Scientist: The target is a DUF5076 domain-containing protein from Cyanobacteriota.

Target sequence: MTSVDNERPDNLMPTLLEIRDSGQCRTLEFSCVVNTLKTTGHEDVAVWLENHQASYHEIVTQDFAQWLKDHFPDEPESIAQDAAAATGLDMPEDSFS

Starting antibody Fv, numbered sequentially along each chain: VH: QVQLVQSGAEVKKPGASVKVSCKAFGYRFGSSFMHWVRQAPGQGLEWVGWIFPYTGRTNYAQKFQGRVTMTRDTSISTAYMELSRLRSDDTAVYYCARFNGDIGAEDIWGQGTMVTVSS VL: DIQMTQSPSSVSASVGDRVTIACRASESINDKLNWYQQRPGKAPQLLIYAASSLHSGVPSRFSGSGSGTDFTLTINSLQPEDFATYYCQQSYVASLTFGGGTKLEIK

This is the structural model for those sequences.
């Protein structure tokens, strides 16, 4: 196989945007995202992600988050919020009220 | 303020086409699905399809496949729905609605566009 | 397509009553069920999403429940402004579908 098989698909970030905004999956739900990609005509991206599962968290929380800031600078920080929720650190902050 | 403003009412003859516009204000047009829903007089809601404005990808209800075309112009935050080969049972109010992917529902609706198809 | 069946098609009730509206999906949709309210001559408005989550600004007398195939919308202590038609909708798959609607008439 050539180095092209390991290269990130050019349409990765727009495809992740479509999945996020579809309401089908939370972006960090890897299995749901891959399955949705396969059923919506994004098989090439799904296969690439399956081969890069270990990197998926970074792809979303760093690369996709940065891509959103670059292309949608006034978008709410929903990806950063998803990343914080995925770590599970802050859920009980308002529990004493 | 977030809102969707649609083009005005249309009267058409059978066999003609109609193109309804929906202009978005106050949110990021390119990153939210736009849905189209219609309602014939005295009838329920019927989903027509959606467009994802960033990519232009569309998904149409099977009933409208081959007769509906959804497009957008991101430079003016406007979505369009064109329905061809009109017949009398296409008489309806046509709504655009923003689909909020965070909650999985249409949370902002346009005011509706009445399309009347009559001889 | 996933078929959504609402019942009853209409109901008459008095101010202060409790009203329950049912929605059934032809296959499991998990919790991807929305409720919309449409007042006469107006566009629909989102009421409840994800089966049970109230949309911003919706009065607490509205509640939703269910998962899988069977869902309900409940209005406690019916008010005159609740005269409207109510629609369920699945958003589980990309081809969305609405129920047939339930018209609520105030006696």
């Amino acid at each position: 196989m050539t180095s092209v098989d390991n290269e990130r698909p050019d349409n990765l970030m727009p495809t992740l945007l479509e999945i996020r905004d579809s309401g089908q999956c939370r972006t960090l739900e890897f299995s749901c995202v891959v399955n949705t990609l396969k059923t919506t005509g994004h098989e090439d991206v799904a296969v690439w992600l399956e081969n890069h599962q270990a990197s998926y968290h970074e792809i979303v929380t760093q690369d996709f988050a940065q891509w959103l800031k670059d292309h949608f600078p006034d978008e709410p920080e929903s990806i950063a919020q998803d990343a914080a929720a995925a770590t599970g650190l802050d859920m009980p902050e308002d529990s004493f009220s | 303020q977030v809102q969707l403003v649609q083009s005005g009412a249309e009267v058409k003859k059978p066999g003609a086409s109609v193109k309804v516009s929906c202009k978005a204000f106050g949110y990021r047009f390119g990153s939210s699905f736009m849905h189209w829903v219609r309602q014939a007089p005295g009838q329920g809601l019927e989903w027509v399809g959606w467009i994802f404005p960033y990519t232009g990808r569309t998904n149409y209800a099977q009933k409208f496949q081959g007769r509906v075309t959804m497009t957008r112009d991101t430079s003016i935050s406007t979505a369009y729905m064109e329905l061809s080969r009109l017949r009398s049972d296409d008489t309806a109010v046509y709504y655009c609605a923003r689909f909020n992917g965070d909650i999985g529902a249409e949370d902002i609706w346009g005011q509706g566009t009445m399309v009347t198809v009559s001889s | 397509d996933i078929q959504m069946t609402q019942s009853p098609s209409s109901v008459s009730a008095s101010v202060g009553d409790r009203v329950t509206i049912a929605c059934r999906a032809s296959e499991s949709i998990n919790d991807k069920l929305n409720w919309y309210q449409q007042r006469p001559g107006k566009a629909p408005q989102l009421l409840i999403y994800a089966a049970s989550s109230l949309h911003s600004g919706v009065p607490s007398r509205f509640s939703g429940s269910g998962s899988g195939t069977d869902f309900t919308l409940t209005i406690n202590s019916l008010q005159p402004e609740d005269f409207a038609t109510y629609y369920c909708q699945q958003s589980y798959v990309a081809s969305l579908t609405f129920g047939g609607g339930t018209k609520l008439e105030i006696k």

Every structure and outcome here is a prediction, and none comes from measurement.

What happens with heavy F52W and Y54I?

Colleague: The design is predicted to bind worse than the start. Heavy Phe52 originally rests against target Leu17, Glu18 and Asp21, and heavy Tyr54 against target Pro14, Leu17, Trp67 and Phe72. Enlarging one ring and removing the other may spoil that fit, but the variant has no reliable pose.

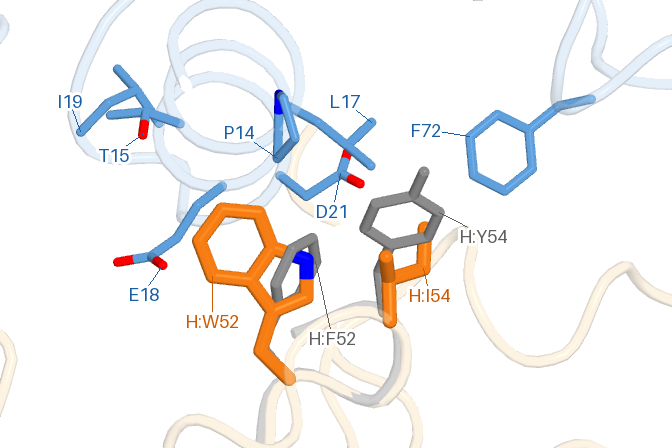
Heavy F52W and Y54I are overlaid on the earlier pose near target Leu17, Asp21 and Phe72, with old side chains gray, new ones orange and target residues blue. In every panel, a dashed line is a polar contact in that particular model; the text follows the consensus of the predictions, so the two can differ.

Scientist: And heavy R57Y with light Y92H?

Colleague: It underperforms the start in silico. Heavy Arg57 forms a salt bridge with target Glu18, touches His42 and hydrogen-bonds to the Thr40 backbone, while light Tyr92 only grazes target Gln24. Losing the charge is a plausible cause, though the new contacts are uncertain.

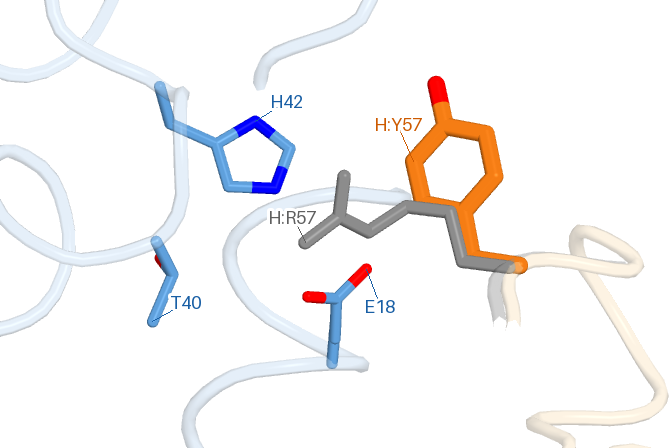
Heavy R57Y is overlaid on the earlier pose beside target Glu18, Thr40 and His42.

Scientist: What about heavy S31R?

Colleague: This is expected to be a much stronger binder, and it becomes the best design so far. In CDR-H1, Ser31 touches target Leu17 and Phe72. Arginine keeps both contacts and adds salt bridges to target Asp21 and Glu75. Its long, positively charged side chain seems well suited to a hydrophobic patch flanked by acids.

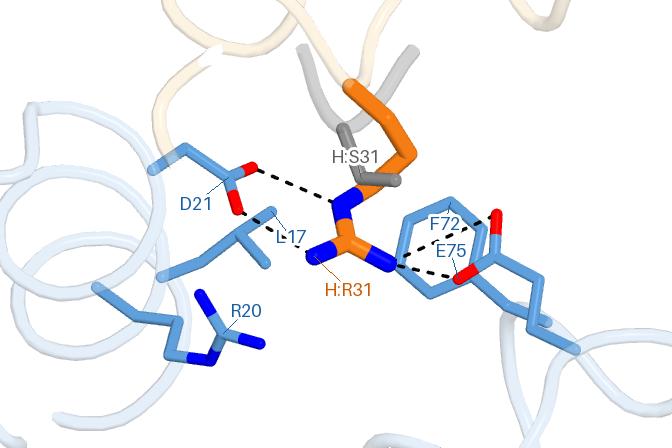
Heavy S31R is shown with target Leu17, Arg20, Asp21, Phe72 and Glu75.

Scientist: With that carried forward, what do heavy F33H and G101V do?

Colleague: Predicted binding is far worse. Heavy Phe33 lies against target Glu18, Asp21 and Ser22, and heavy Gly101 skims target Asp21, Ser22 and Gly23. Histidine is more polar and valine may crowd the loop, but there is no dependable pose to check either idea.

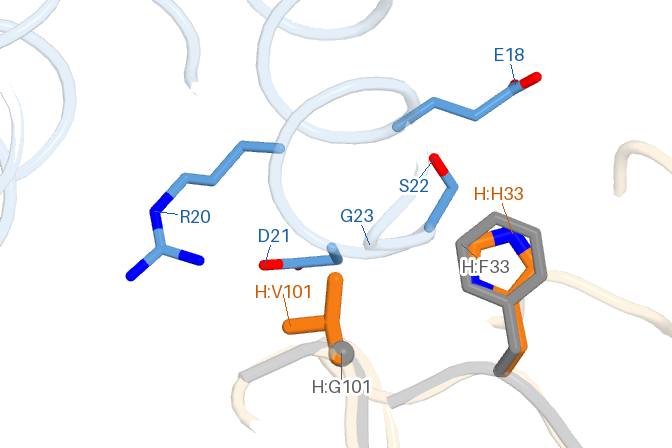
Heavy F33H and G101V are overlaid on the earlier pose near target Glu18, Asp21, Ser22 and Gly23.

Scientist: How does heavy R28K with F52M fare?

Colleague: It badly underperforms the best design so far in silico. Heavy Arg28 touches target Phe72 and pairs with Glu75. Lysine retains that charge, while methionine removes the ring facing target Leu17, Glu18 and Asp21. The variant's placement is unclear, and neither mutation can be blamed separately.

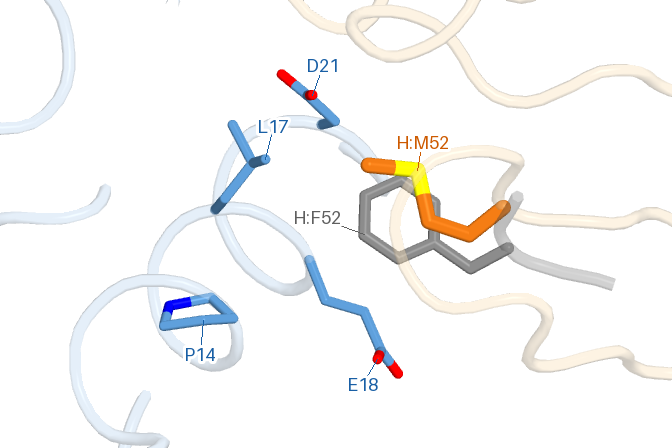
Heavy F52M appears with target Pro14, Leu17, Glu18 and Asp21.

Scientist: And heavy Y54F with light A94D?

Colleague: The design is predicted to bind better, so both join heavy S31R in the best design so far. Without the hydroxyl, heavy Phe54 keeps target Leu17, Trp67 and Phe72 as neighbours but loses Pro14. Light Asp94, like the alanine, only brushes target Gln24 and Thr40. A less polar ring may suit the hydrophobic patch, although either mutation could be responsible.

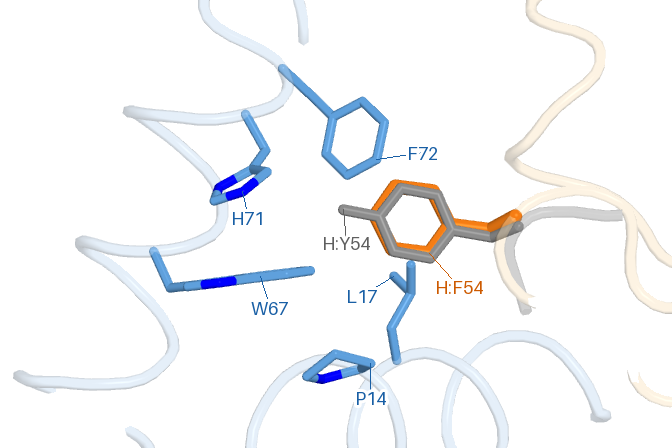
Heavy Y54F is shown among target Pro14, Leu17, Trp67, His71 and Phe72.

Scientist: What does heavy T55R do?

Colleague: It is expected to give a much weaker binder. Heavy Thr55, in CDR-H2, makes only glancing contact with target Pro14 and Glu18. Despite the nearby acid, arginine may be too bulky here or too close to heavy Arg57. No trustworthy pose settles the question.

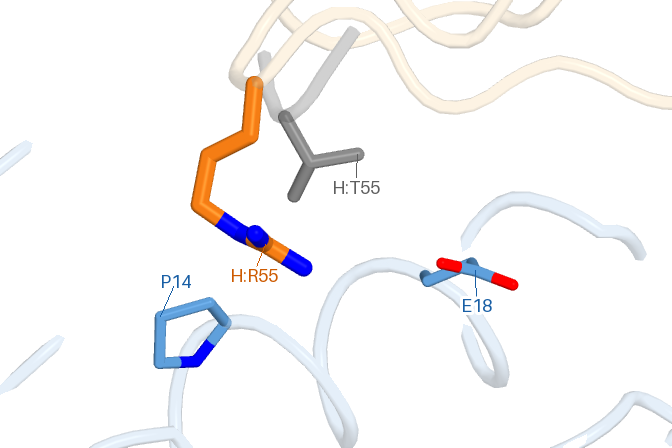
Heavy T55R is overlaid on the earlier pose near target Pro14 and Glu18.

Scientist: What about heavy R31T with F54Y?

Colleague: That design is predicted to bind far worse. Heavy Thr31 still touches target Leu17 and Phe72, but the salt bridges to Asp21 and Glu75 disappear and the pose shifts. Heavy Tyr54 regains target Pro14. The lost charge probably matters, though the restored hydroxyl may contribute.

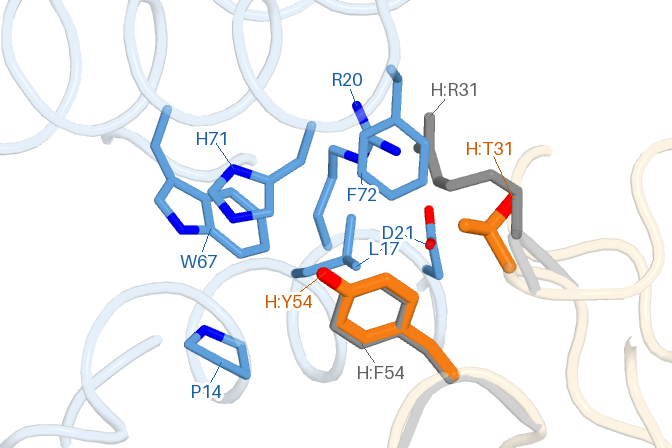
Heavy R31T and F54Y appear with target Pro14, Leu17, Asp21, Trp67 and Phe72.

Scientist: And light V93I?

Colleague: Predicted binding is about the same, and the mutation is not kept. Either side chain at this CDR-L3 position scarcely reaches target Gln24. A salt bridge appears elsewhere, between heavy Asp102 and target Arg20, without an evident net benefit.

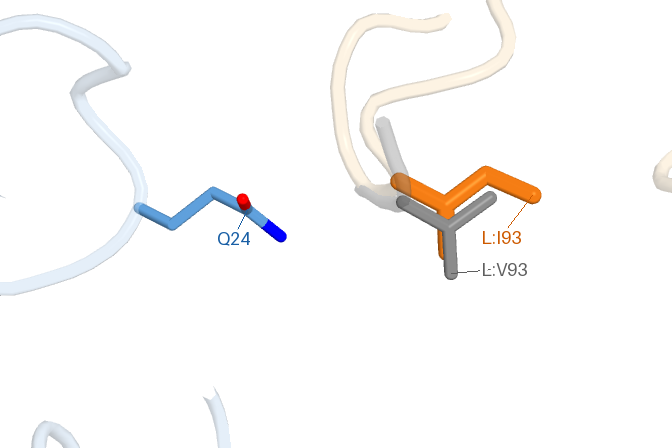
Light V93I is shown beside target Gln24.

Scientist: How about heavy R57Y with G101A?

Colleague: In silico, it underperforms by a wide margin. Heavy Arg57 pairs with target Glu18 and hydrogen-bonds to both His42 and the Thr40 backbone, a network tyrosine is unlikely to reproduce. Alanine also adds bulk near target Asp21, Ser22 and Gly23. The resulting arrangement is uncertain.

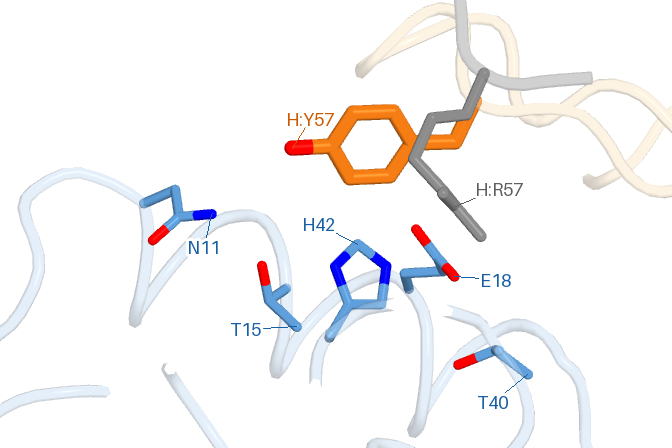
Heavy R57Y appears with target Asn11, Thr15, Glu18, Thr40 and His42.

Scientist: What comes of heavy F33L with F54Y?

Colleague: A much weaker binder is expected. Leucine removes the flat ring lying against target Glu18, Asp21 and Ser22, and tyrosine returns a hydroxyl to the ring by target Trp67 and Phe72. Either could impair packing, but the complex cannot be modelled with confidence.

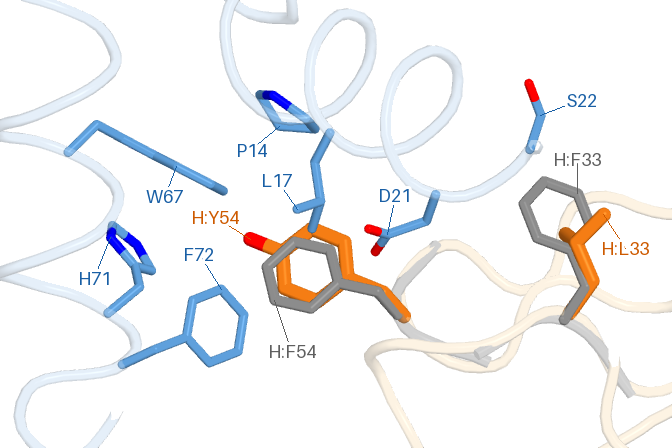
Heavy F33L and F54Y are overlaid on the earlier pose near target Asp21, Ser22, Trp67 and Phe72.

Scientist: And heavy R31K?

Colleague: It is predicted to bind worse. Lysine keeps the contacts with target Leu17 and Phe72 and the salt bridge to Glu75, and like arginine it sits near the positive target Arg20. However, it touches target Asp21 without a salt bridge, and heavy Phe52 loses contact with that residue. Arginine's broader charged group seems better at spanning both acids.

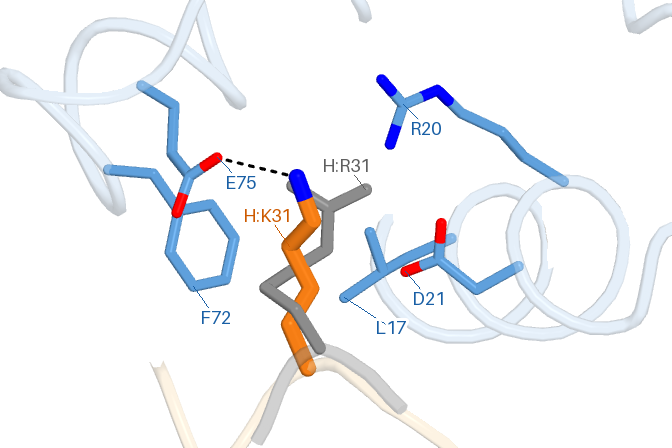
Heavy R31K is shown with target Leu17, Arg20, Asp21, Phe72 and Glu75.

Scientist: What about heavy R31Q?

Colleague: This design greatly underperforms in silico. Glutamine hydrogen-bonds to target Arg20 and Glu75 and still touches Phe72, but loses the salt bridges and the Leu17 contact. Neutral hydrogen bonds apparently cannot replace charge pairing here, even with the repulsion from target Arg20 removed.

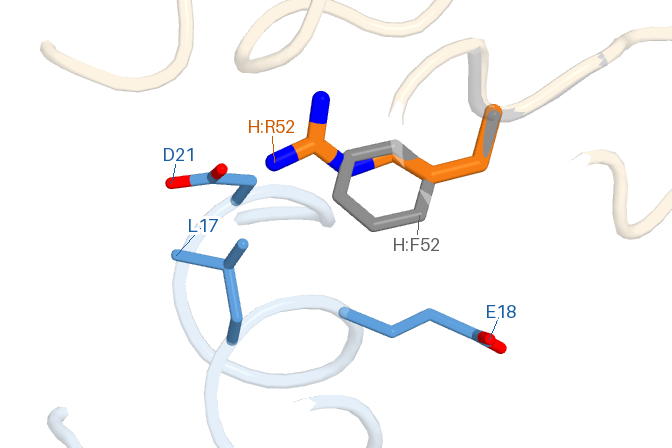
Heavy F52R is overlaid on the earlier pose near target Leu17, Glu18 and Asp21.

Scientist: Taking the design just before that one, what do heavy F52R and F99S do, and how does R31Q compare?

Colleague: Each design is predicted to bind far worse than the best design so far. F52R trades the ring against target Leu17, Glu18 and Asp21 for a flexible, charged chain, and F99S shrinks a residue that lightly touches target Asp21 and Ser22. Nearby acids may not compensate for lost packing, though that pose is unresolved. Heavy R31Q, by contrast, has defined contacts, which point to the missing charge.

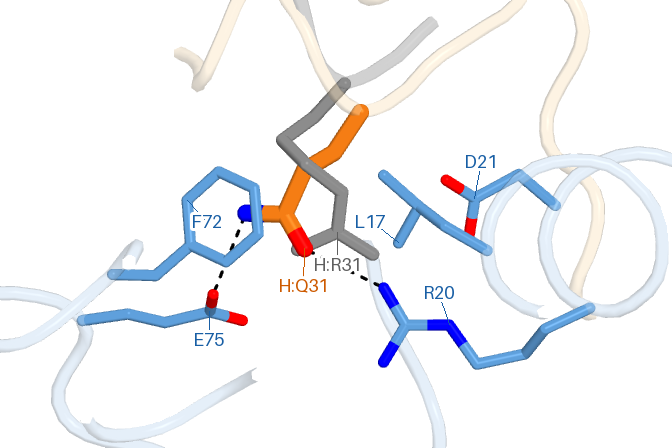
Heavy R31Q appears with target Leu17, Arg20, Asp21, Phe72 and Glu75.

Scientist: What does heavy R57Y do alone?

Colleague: It is expected to be a much weaker binder. The tyrosine cannot be placed reliably, but this time the loss belongs to a single mutation. That supports the importance of arginine's salt bridge to target Glu18 and its hydrogen bonds to Thr40 and His42.

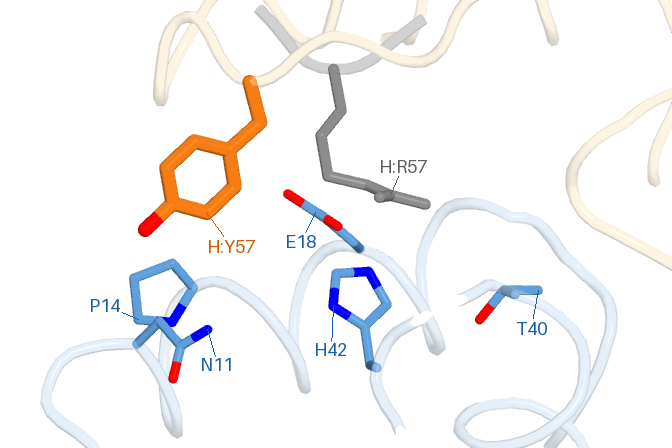
Heavy R57Y is shown with target Asn11, Pro14, Glu18, Thr40 and His42.

Scientist: And heavy R28T with F99L?

Colleague: It outperforms the best design so far in silico, and both mutations are kept. Heavy Thr28 stays against target Phe72 and exchanges salt bridges with Asp74 and Glu75 for a hydrogen bond to Glu75. Heavy Leu99 settles against target Ser22, which phenylalanine only grazed. A closer CDR-H3 fit may help, but the two effects cannot be separated.

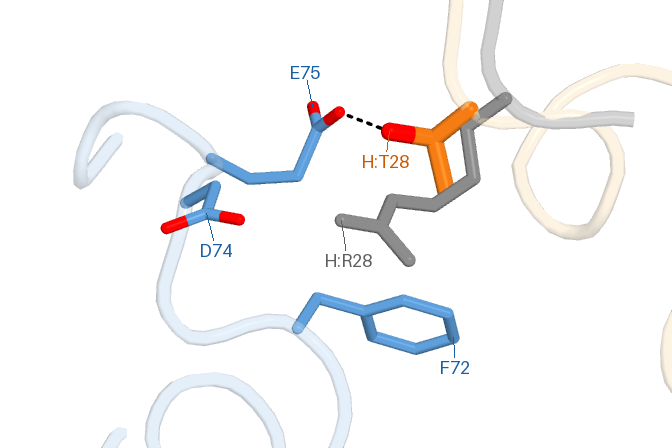
Heavy R28T appears beside target Phe72, Asp74 and Glu75.

Scientist: Which design is best overall?

Colleague: The one carrying heavy R28T, S31R, Y54F and F99L with light A94D. It is predicted to bind far better than the start, with a confidently modelled interface.

Its sequence is: VH: QVQLVQSGAEVKKPGASVKVSCKAFGYTFGRSFMHWVRQAPGQGLEWVGWIFPFTGRTNYAQKFQGRVTMTRDTSISTAYMELSRLRSDDTAVYYCARLNGDIGAEDIWGQGTMVTVSS VL: DIQMTQSPSSVSASVGDRVTIACRASESINDKLNWYQQRPGKAPQLLIYAASSLHSGVPSRFSGSGSGTDFTLTINSLQPEDFATYYCQQSYVDSLTFGGGTKLEIK

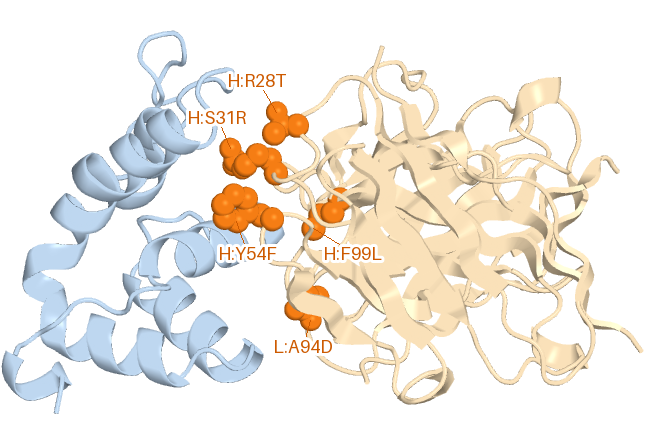
The whole final complex shows the target in pale blue and the binder in pale orange, with side chains that differ from the start as orange spheres.

Scientist: So what does this target want from a binder?

Colleague: The predictions most clearly favor arginine at heavy 31, bridging target Asp21 and Glu75, and at heavy 57, engaging target Glu18, Thr40 and His42. They also favor phenylalanine at heavy 33 and 52, along the target helix from Leu17 to Ser22, and at heavy 54, by target Trp67 and Phe72. Those ring preferences rest on paired mutations, as does the support for heavy Thr28, heavy Leu99 and light Asp94. In the final model, heavy Asp102 also pairs with target Arg20, and the light Tyr92 backbone hydrogen-bonds to target Gln24.

The predictions argue against replacing either key arginine, even with lysine at heavy 31, and against arginine at heavy 55. More tentatively, they discourage changing the rings at heavy 33 and 52 or enlarging heavy Gly101. Positive charge appears to help where it can reach the target's acids without disturbing the packing around them.